# Fitting a nanobody to a DUF3892 domain

Exposed aromatic and aliphatic side chains pose a chemical problem: a binder has to cover them closely without stranding the polar groups around them. The site here mixes tryptophan, leucine and valine with lysines and acidic residues, spread over strands and loops. It belongs to a DUF3892 domain-containing protein from the TACK group, and the sequence may be just one domain of that protein.

Target: MGKWADYLISAVKYDTKNRIIQVRQHQDFGEKIDEGEIIDRDTLTSNLKHGKTYMTVFSSNNNWKPGDYVRIVKMSGSYSIRTDSNKVEHDNLKFVLELE

Starting nanobody: EVQLVESGGGLVQAGGSLRLSCAASGRTSSIGMMGWFRQAPGKERTFVARIIWDSGSTYYADSVKGRFTISRDNAKNTVYLQMNSLKPEDTAIYYCAALAVFPGGELRTYWGQGTQVTVSS

Modelled complex:
Amino acid sequence: MGKWADYLISAVKYDTKNRIIQVRQHQDFGEKIDEGEIIDRDTLTSNLKHGKTYMTVFSSNNNWKPGDYVRIVKMSGSYSIRTDSNKVEHDNLKFVLELE
Amino acid sequence: EVQLVESGGGLVQAGGSLRLSCAASGRTSSIGMMGWFRQAPGKERTFVARIIWDSGSTYYADSVKGRFTISRDNAKNTVYLQMNSLKPEDTAIYYCAALAVFPGGELRTYWGQGTQVTVSS
């Protein structure tokens, strides 16, 4: 069915080195979007590498807004998970709600 | 409730152009982005383009990049799809869609009724 992305990300947790530990993802079925589940970085990475599409949603001034598509940014011998294309080792989903 | 009404579909020769419109009404303050999908006969509905309401950031399916342009009118809660260099494979029912984002993170997609685009060779 028609969908915005395979998944939407509504929340993220980072470690002390700014690497994603977990995200809350919601599967987009087209006609509905599910209530979400927590997945770890390895699962997120595997899905992205297998061509699954992810888009972020976040809160700004008490309004929830869609963000951007998530990508793997490759560098020599490493990668990061980001919504921009900056070639840095830190993950960054910009403005997505942080899990406690 | 969000209601979406498409217009602008029709019959056009290959190489021609059409402009689709989609007007949103109802609880439009909850709309985070709007976009277009299409469904060819016997096929699943597929993504075409979307625009994020606040930023104006756009994204296109590979099959339409460089030929289609999505845009919006800030005052009218309306999005447009300018379709140029049309091909017979663009023949489909085109659906407007809106992603609403509600307090607490609830997400819901609203759909229009669809408008037929037919591209003859």

All structures and outcomes here are computed, so experiments could tell a different story. Residues are numbered sequentially along each chain, without an antibody numbering scheme.

At the start, the binder surrounds target Trp4 with Met33 of CDR1, framework Phe37, Arg50 of CDR2, and Ala97, Leu99 and Thr109 of CDR3. Other CDR3 residues reach across the target's strands. Each candidate edits the working design, the best nanobody so far, and is compared with it.

## 1. What do Arg50→Phe and Thr109→Met do?

Prediction: The pair is inferior by the score. In the working design, CDR2's Arg50 forms a salt bridge with target Asp68, CDR3's Thr109 hydrogen-bonds to target Trp4, and both rest against that tryptophan. The nonpolar replacements cannot supply the same polar bonds, which may be why no reliable pose emerges. Neither edit is kept.

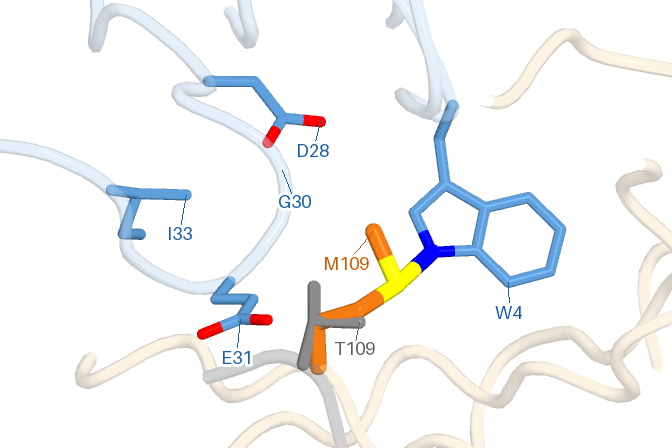
Thr109→Met near target Trp4, Glu31 and Ile33, with the old side chain gray, the new one orange and target residues blue. The close-ups each come from a single predicted structure, whose polar contacts are dashed; the discussion ignores those that don't recur across predictions.

## 2. How do Asp54→Ala and Pro103→Phe fare?

Prediction: The score is about level. Alanine gives up CDR2's salt bridge to target Lys65 and only grazes target Pro66. In CDR3, proline brushed target Trp64, while phenylalanine finds no steady partner. The salt bridge seems dispensable, at least in this pairing, and the working design stays.

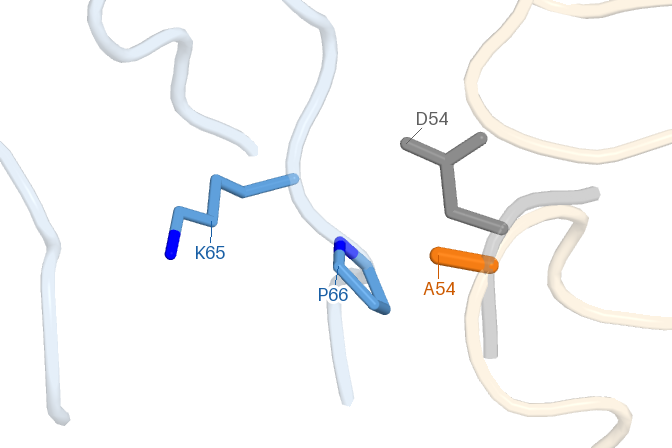
Asp54→Ala beside target Lys65 and Pro66.

## 3. What follows from Leu99→Val?

Prediction: The modelled interaction gets weaker. Leu99 in CDR3 lies against target Trp4 and Leu8, and with valine the complex has no dependable placement. Valine is also hydrophobic, but it is shorter and branches nearer the backbone, so reach and shape probably matter here. Leucine stays.

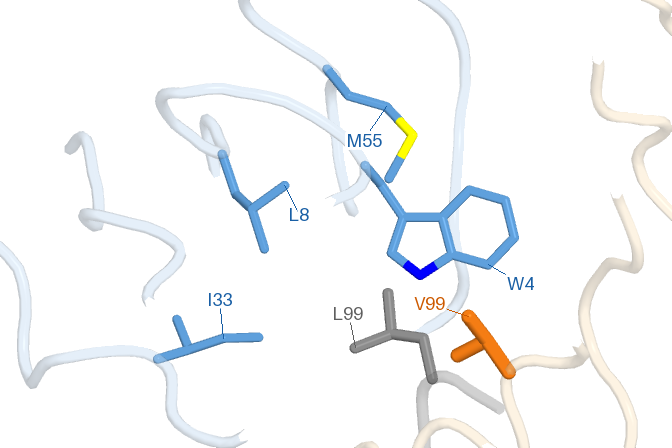
Leu99→Val among target Trp4, Leu8, Ile33 and Met55.

## 4. What about Gly35→Met with Arg50→Ile?

Prediction: This candidate comes out behind and is dropped. Gly35 in CDR1 only skims target Trp4, and a long side chain might crowd it. Isoleucine also removes Arg50's ability to pair with target Asp68. The pose is too uncertain to tell which edit matters.

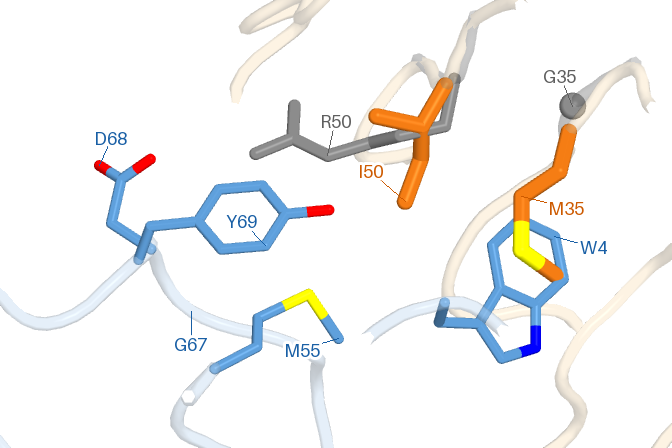
Arg50→Ile and Gly35→Met, laid onto the earlier design's pose, near target Trp4, Met55 and Asp68.

## 5. Where do Ala98→Val and Pro103→Asn lead?

Prediction: Modelled binding hardly moves. Both positions are in CDR3. Residue 98 grazes target Trp4 before and after, and Asn103 adds only glancing contact with target Asn62 and Asn63 to the proline's light touch on target Trp64. Neither edit is adopted.

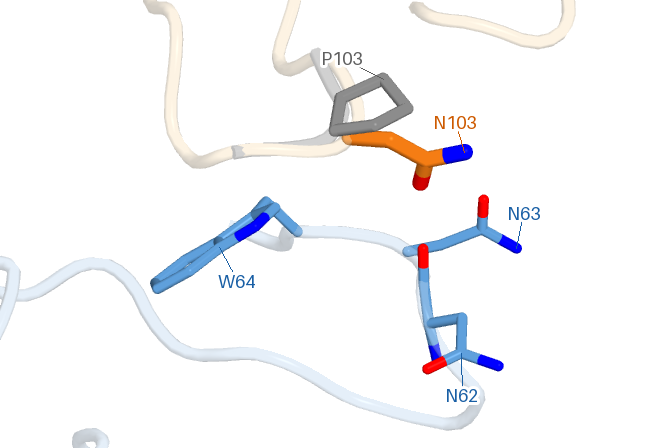
Pro103→Asn near target Asn62, Asn63 and Trp64.

## 6. What is the effect of Met34→Val and Val101→Met?

Prediction: Together they are predicted to boost binding. Val101 in CDR3 leaned on target Trp64. The longer, flexible methionine keeps that contact, reaches target Val57 and makes a backbone hydrogen bond to Trp64. Framework Trp111 also gains packing and a hydrogen bond with target Gly30.

Residue 34 in CDR1 remains at the fringe of target Trp4. That makes Met101 the likelier contributor, though the edits are not tested apart. Both enter the working design.

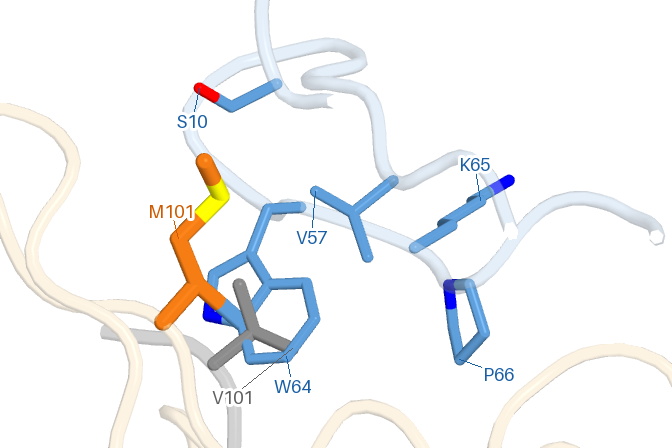
Val101→Met among target Val57, Trp64, Lys65 and Pro66.

## 7. How do Ser55→Asp and Pro103→Ser compare?

Prediction: The pair is superior by the score, and both edits are carried forward. Neither position 55 in CDR2 nor position 103 in CDR3 holds a steady contact with the target, before or after, so the contacts do not explain the gain.

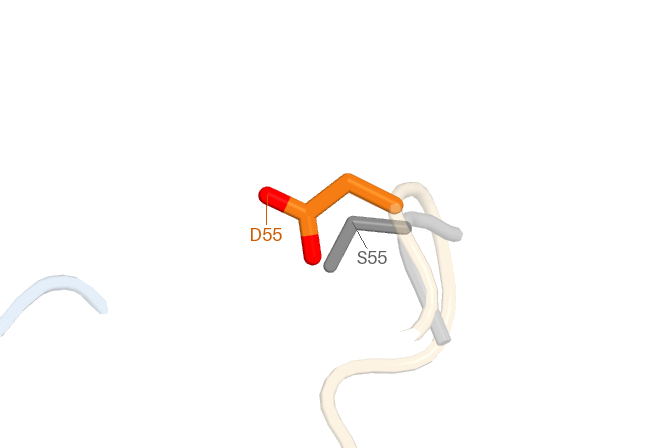
Ser55→Asp, with no target residue close enough to be drawn.

## 8. What does Leu107→Phe change?

Prediction: The modelled interaction gets much stronger. Leu107 in CDR3 sat on target Leu8, His26, Ile33 and Val57. Phenylalanine retains these and extends to target Ser10 and Trp64, suggesting that a broad, flat ring fills this largely nonpolar patch more completely.

Other binder residues adjust. Met101 now also lies against target Lys65 and Pro66, and Trp111 meets target Gly2, while Arg45 loses its backbone hydrogen bond to Gly2 and Leu99 leaves target Leu8. The gain traces to a single edit, and Phe107 joins the working design.

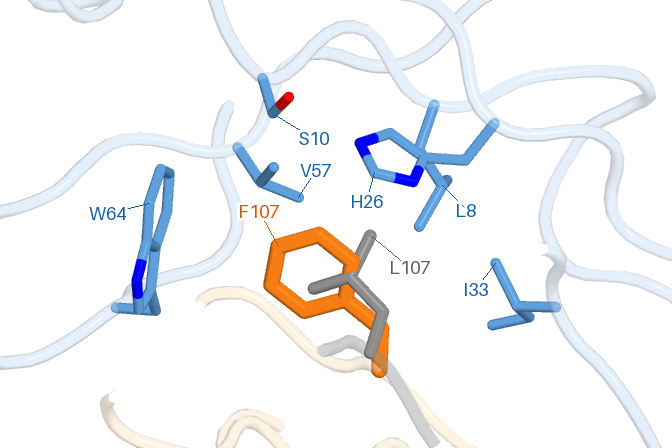
Leu107→Phe amid target Leu8, Ser10, His26, Ile33, Val57 and Trp64.

## 9. What comes of Phe102→Val and Thr109→Leu?

Prediction: These CDR3 edits are computed to be strongly unfavorable, and are left behind. Phe102 only brushed target Trp64, whereas Thr109 both hydrogen-bonded to target Trp4 and nestled against it. Losing the hydroxyl is a plausible cause, but no trustworthy pose is available to check.

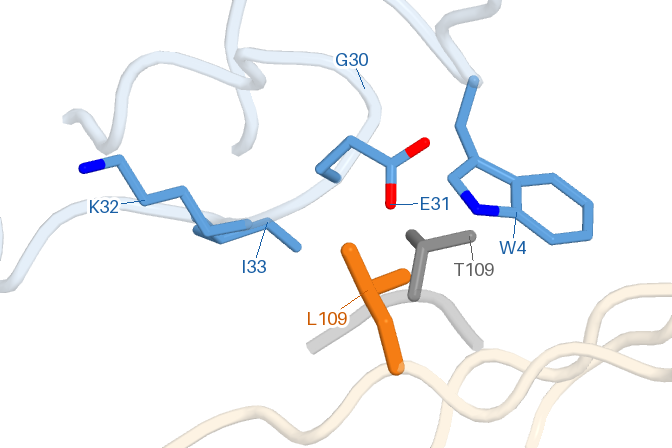
Thr109→Leu near target Trp4, Gly30 and Ile33.

## 10. How about Arg50→Met and Gly104→Gln?

Prediction: The candidate falls behind. By now Arg50 only skims target Trp4 and Gly67. Methionine settles against target Trp4, Met55 and Tyr69, and binder Tyr59 gains a hydrogen bond to target Asp68. CDR3's residue 104 grazes target Trp64 either way. The added contacts do not account for the decline, and the edits are discarded.

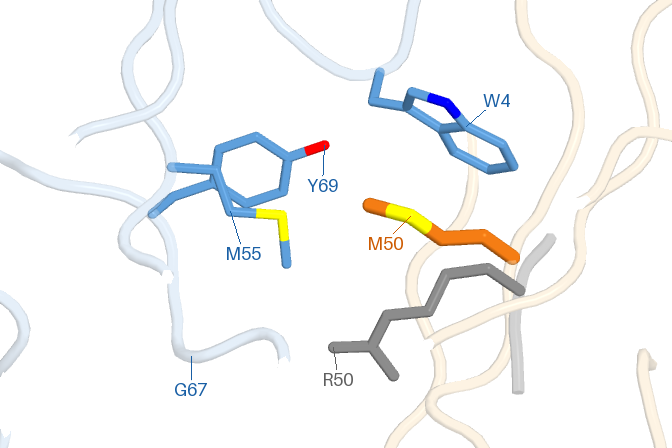
Arg50→Met beside target Trp4, Met55, Gly67 and Tyr69.

## 11. What happens with Phe107→Leu and Thr109→Val?

Prediction: The pair is far inferior by the score, with no convincing pose. Leucine undoes the edit from candidate 8. Valine matches threonine's shape but lacks a hydroxyl to offer target Trp4. Both changes could contribute, and neither is retained.

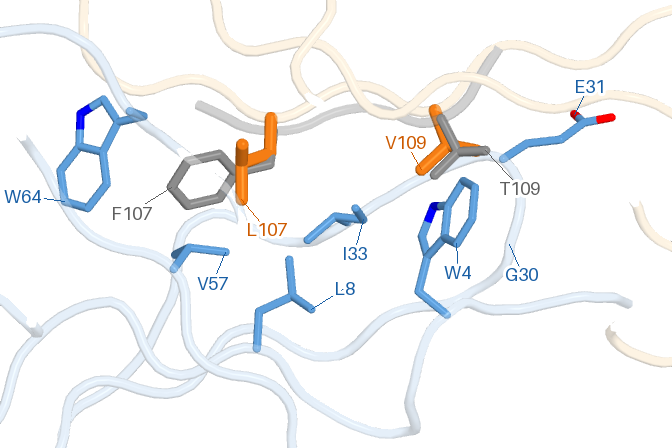
Phe107→Leu and Thr109→Val, laid onto the earlier design's pose, near target Trp4, Leu8, Ile33 and Trp64.

## 12. What does Arg108→His do?

Prediction: The score is essentially unchanged. At this CDR3 position, both side chains make only passing contact with target Glu31 and Ile33. Arginine's charge appears to add little despite the nearby glutamate, and the working design stands.

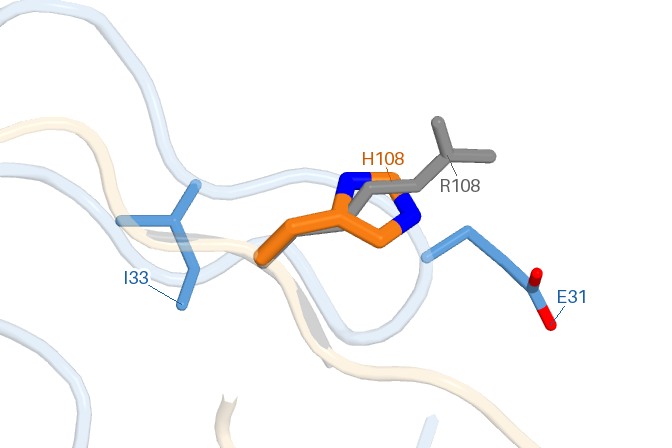
Arg108→His next to target Glu31 and Ile33.

## 13. How does Ile52→Met fare?

Prediction: It is computed to be roughly neutral. Both residues rest on target Pro66 from CDR2, so a branched or an unbranched hydrophobic chain seems able to cover the proline ring. Isoleucine remains.

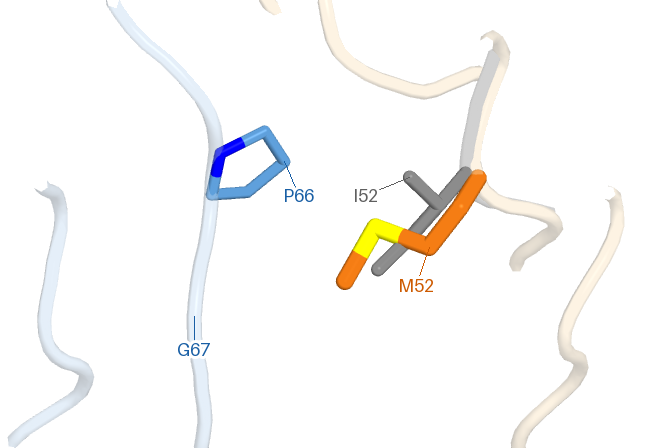
Ile52→Met by target Pro66 and Gly67.

## 14. What follows from Leu99→Gly and Phe107→Pro?

Prediction: Modelled binding gets much weaker. Glycine removes the side chain that lay on target Trp4. Proline replaces the ring spanning target Leu8 to Trp64 and restricts the CDR3 backbone. The lost nonpolar surface probably explains why no credible pose is found, and both edits are dropped.

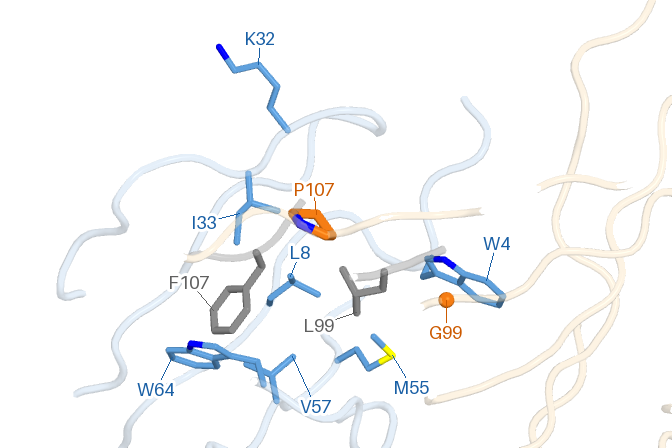
Phe107→Pro and Leu99→Gly near target Trp4, Leu8, Val57 and Trp64.

## 15. What is the effect of Leu99→Ala?

Prediction: This edit is predicted to diminish binding sharply. Alanine still touches target Trp4, binder Phe47 and Arg50 close in on that ring, and Arg50 hydrogen-bonds to the backbone of target Gly67. However, binder Phe107 loses target Ser10, His26 and Val57. Leucine's bulk may therefore help hold CDR3 where the phenylalanine fits. Leu99 is kept.

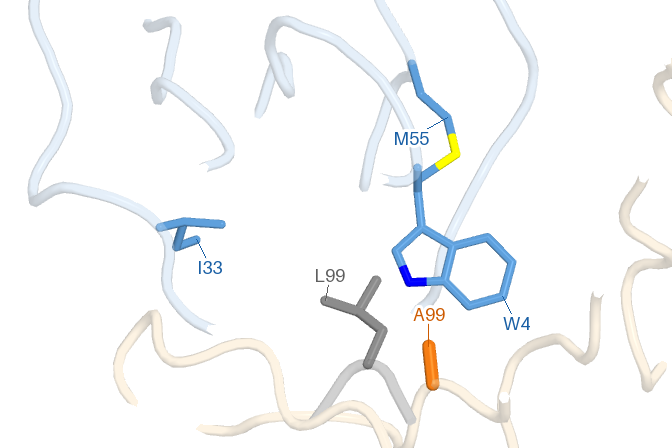
Leu99→Ala near target Trp4, Ile33 and Met55.

## 16. Where do Phe107→Gly and Arg108→Tyr lead?

Prediction: They come out far behind and are not adopted. Gly107 makes a backbone hydrogen bond with target Ile33, Tyr108 leans on target Lys32, and binder Leu99 reaches Ile33. These seem poor compensation for the ring's packing. Binder Met101 also loses target Lys65 and Pro66, and binder Glu106 presses against target Glu35, bringing negative charges together.

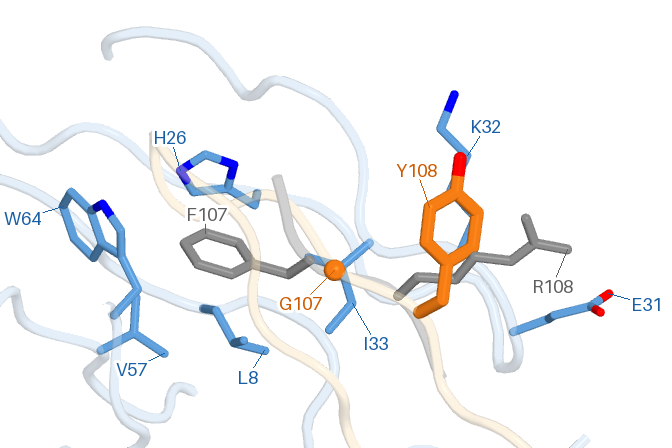
Phe107→Gly and Arg108→Tyr near target Leu8, Lys32, Ile33 and Trp64.

## 17. What about Ser103→His with Phe107→Leu?

Prediction: The combination is computed to be highly unfavorable. Leucine holds target Leu8, His26, Ile33 and Val57 but lets go of target Ser10 and Trp64, mirroring candidate 8. His103 loses serine's faint contact with target Asn62 and Trp64, while binder Trp111 regains target Gly30. The missing phenyl ring is the likelier cause, and the working design is unchanged.

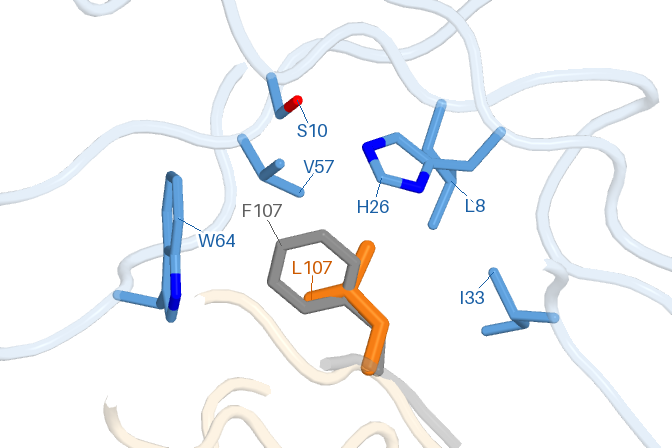
Phe107→Leu among target Leu8, Ser10, His26, Ile33, Val57 and Trp64.

## 18. How do Val34→Ile and Met101→Ile compare?

Prediction: The modelled interaction weakens greatly, so neither is kept. Residue 34 still just skims target Trp4. Ile101 keeps target Trp64 and Lys65 but loses target Val57 and Pro66, and binder Phe107 slips off Trp64. As with the original valine, a chain branched near the backbone seems to lack methionine's reach, though the edit at 34 may share responsibility.

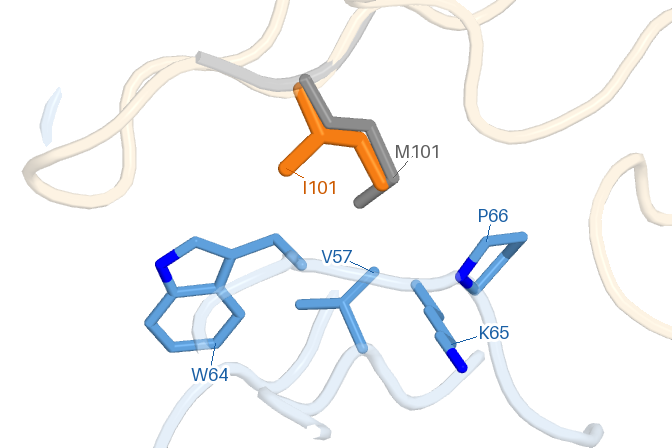
Met101→Ile beside target Val57, Trp64, Lys65 and Pro66.

## 19. What do Leu99→Glu and Gly105→Phe do?

Prediction: The pair lands far behind, without a reliable pose, and is set aside. Glutamate puts a charge where leucine covered target Trp4. Phenylalanine adds bulk at a CDR3 glycine that only brushed target His26 and Trp64. Either burying a charge or crowding the loop could be responsible.

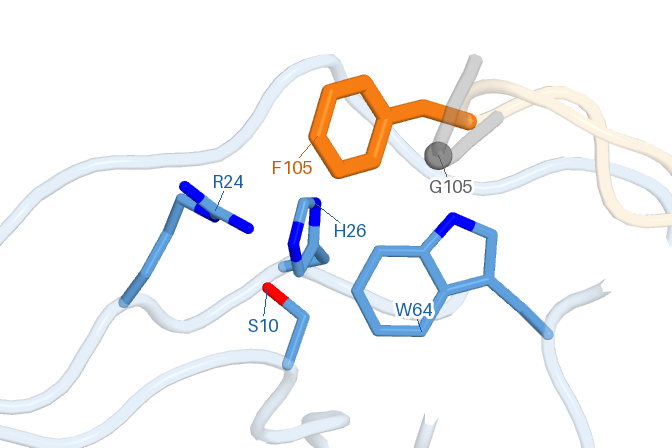
Gly105→Phe near target Ser10, Arg24, His26 and Trp64.

## What this target wants from a binder

The best design overall is candidate 8, which carries Met34→Val, Ser55→Asp, Val101→Met, Pro103→Ser and Leu107→Phe. It is far superior to the start by the score, and its interface is predicted with confidence.

Final nanobody: EVQLVESGGGLVQAGGSLRLSCAASGRTSSIGMVGWFRQAPGKERTFVARIIWDDGSTYYADSVKGRFTISRDNAKNTVYLQMNSLKPEDTAIYYCAALAMFSGGEFRTYWGQGTQVTVSS

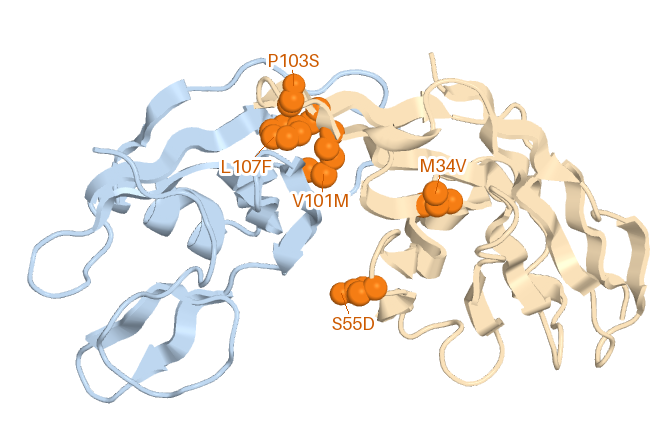
The whole final complex, with the target pale blue, the binder pale orange and side chains that differ from the start as orange spheres.

The predictions favor close coverage of two neighboring regions. On the target's strands, they most clearly favor phenylalanine at binder position 107, spanning the patch from target Leu8 and His26 to Val57 and Trp64. A long, flexible methionine at binder position 101 appears to complement it, running from target Val57 to Pro66.

Around target Trp4, they favor leucine at binder position 99, where both valine and alanine lose ground as single edits. Threonine at 109, with its hydrogen bond, and arginine at 50 also look worth keeping, although their replacements always come with a second edit. Binder Met33, Phe37 and Ala97 line the same tryptophan but are untested. At the edge, binder position 52 accepts isoleucine or methionine, and the charges at 54 and 108 seem to matter little.

The predictions argue against shrinking the binder's side chains at 99 or 107, and more tentatively against a charge at 99, a branched chain at 101 or a purely nonpolar residue at 109 or 50. New contacts elsewhere do not make up for disturbing the fit of CDR3 in any of these models.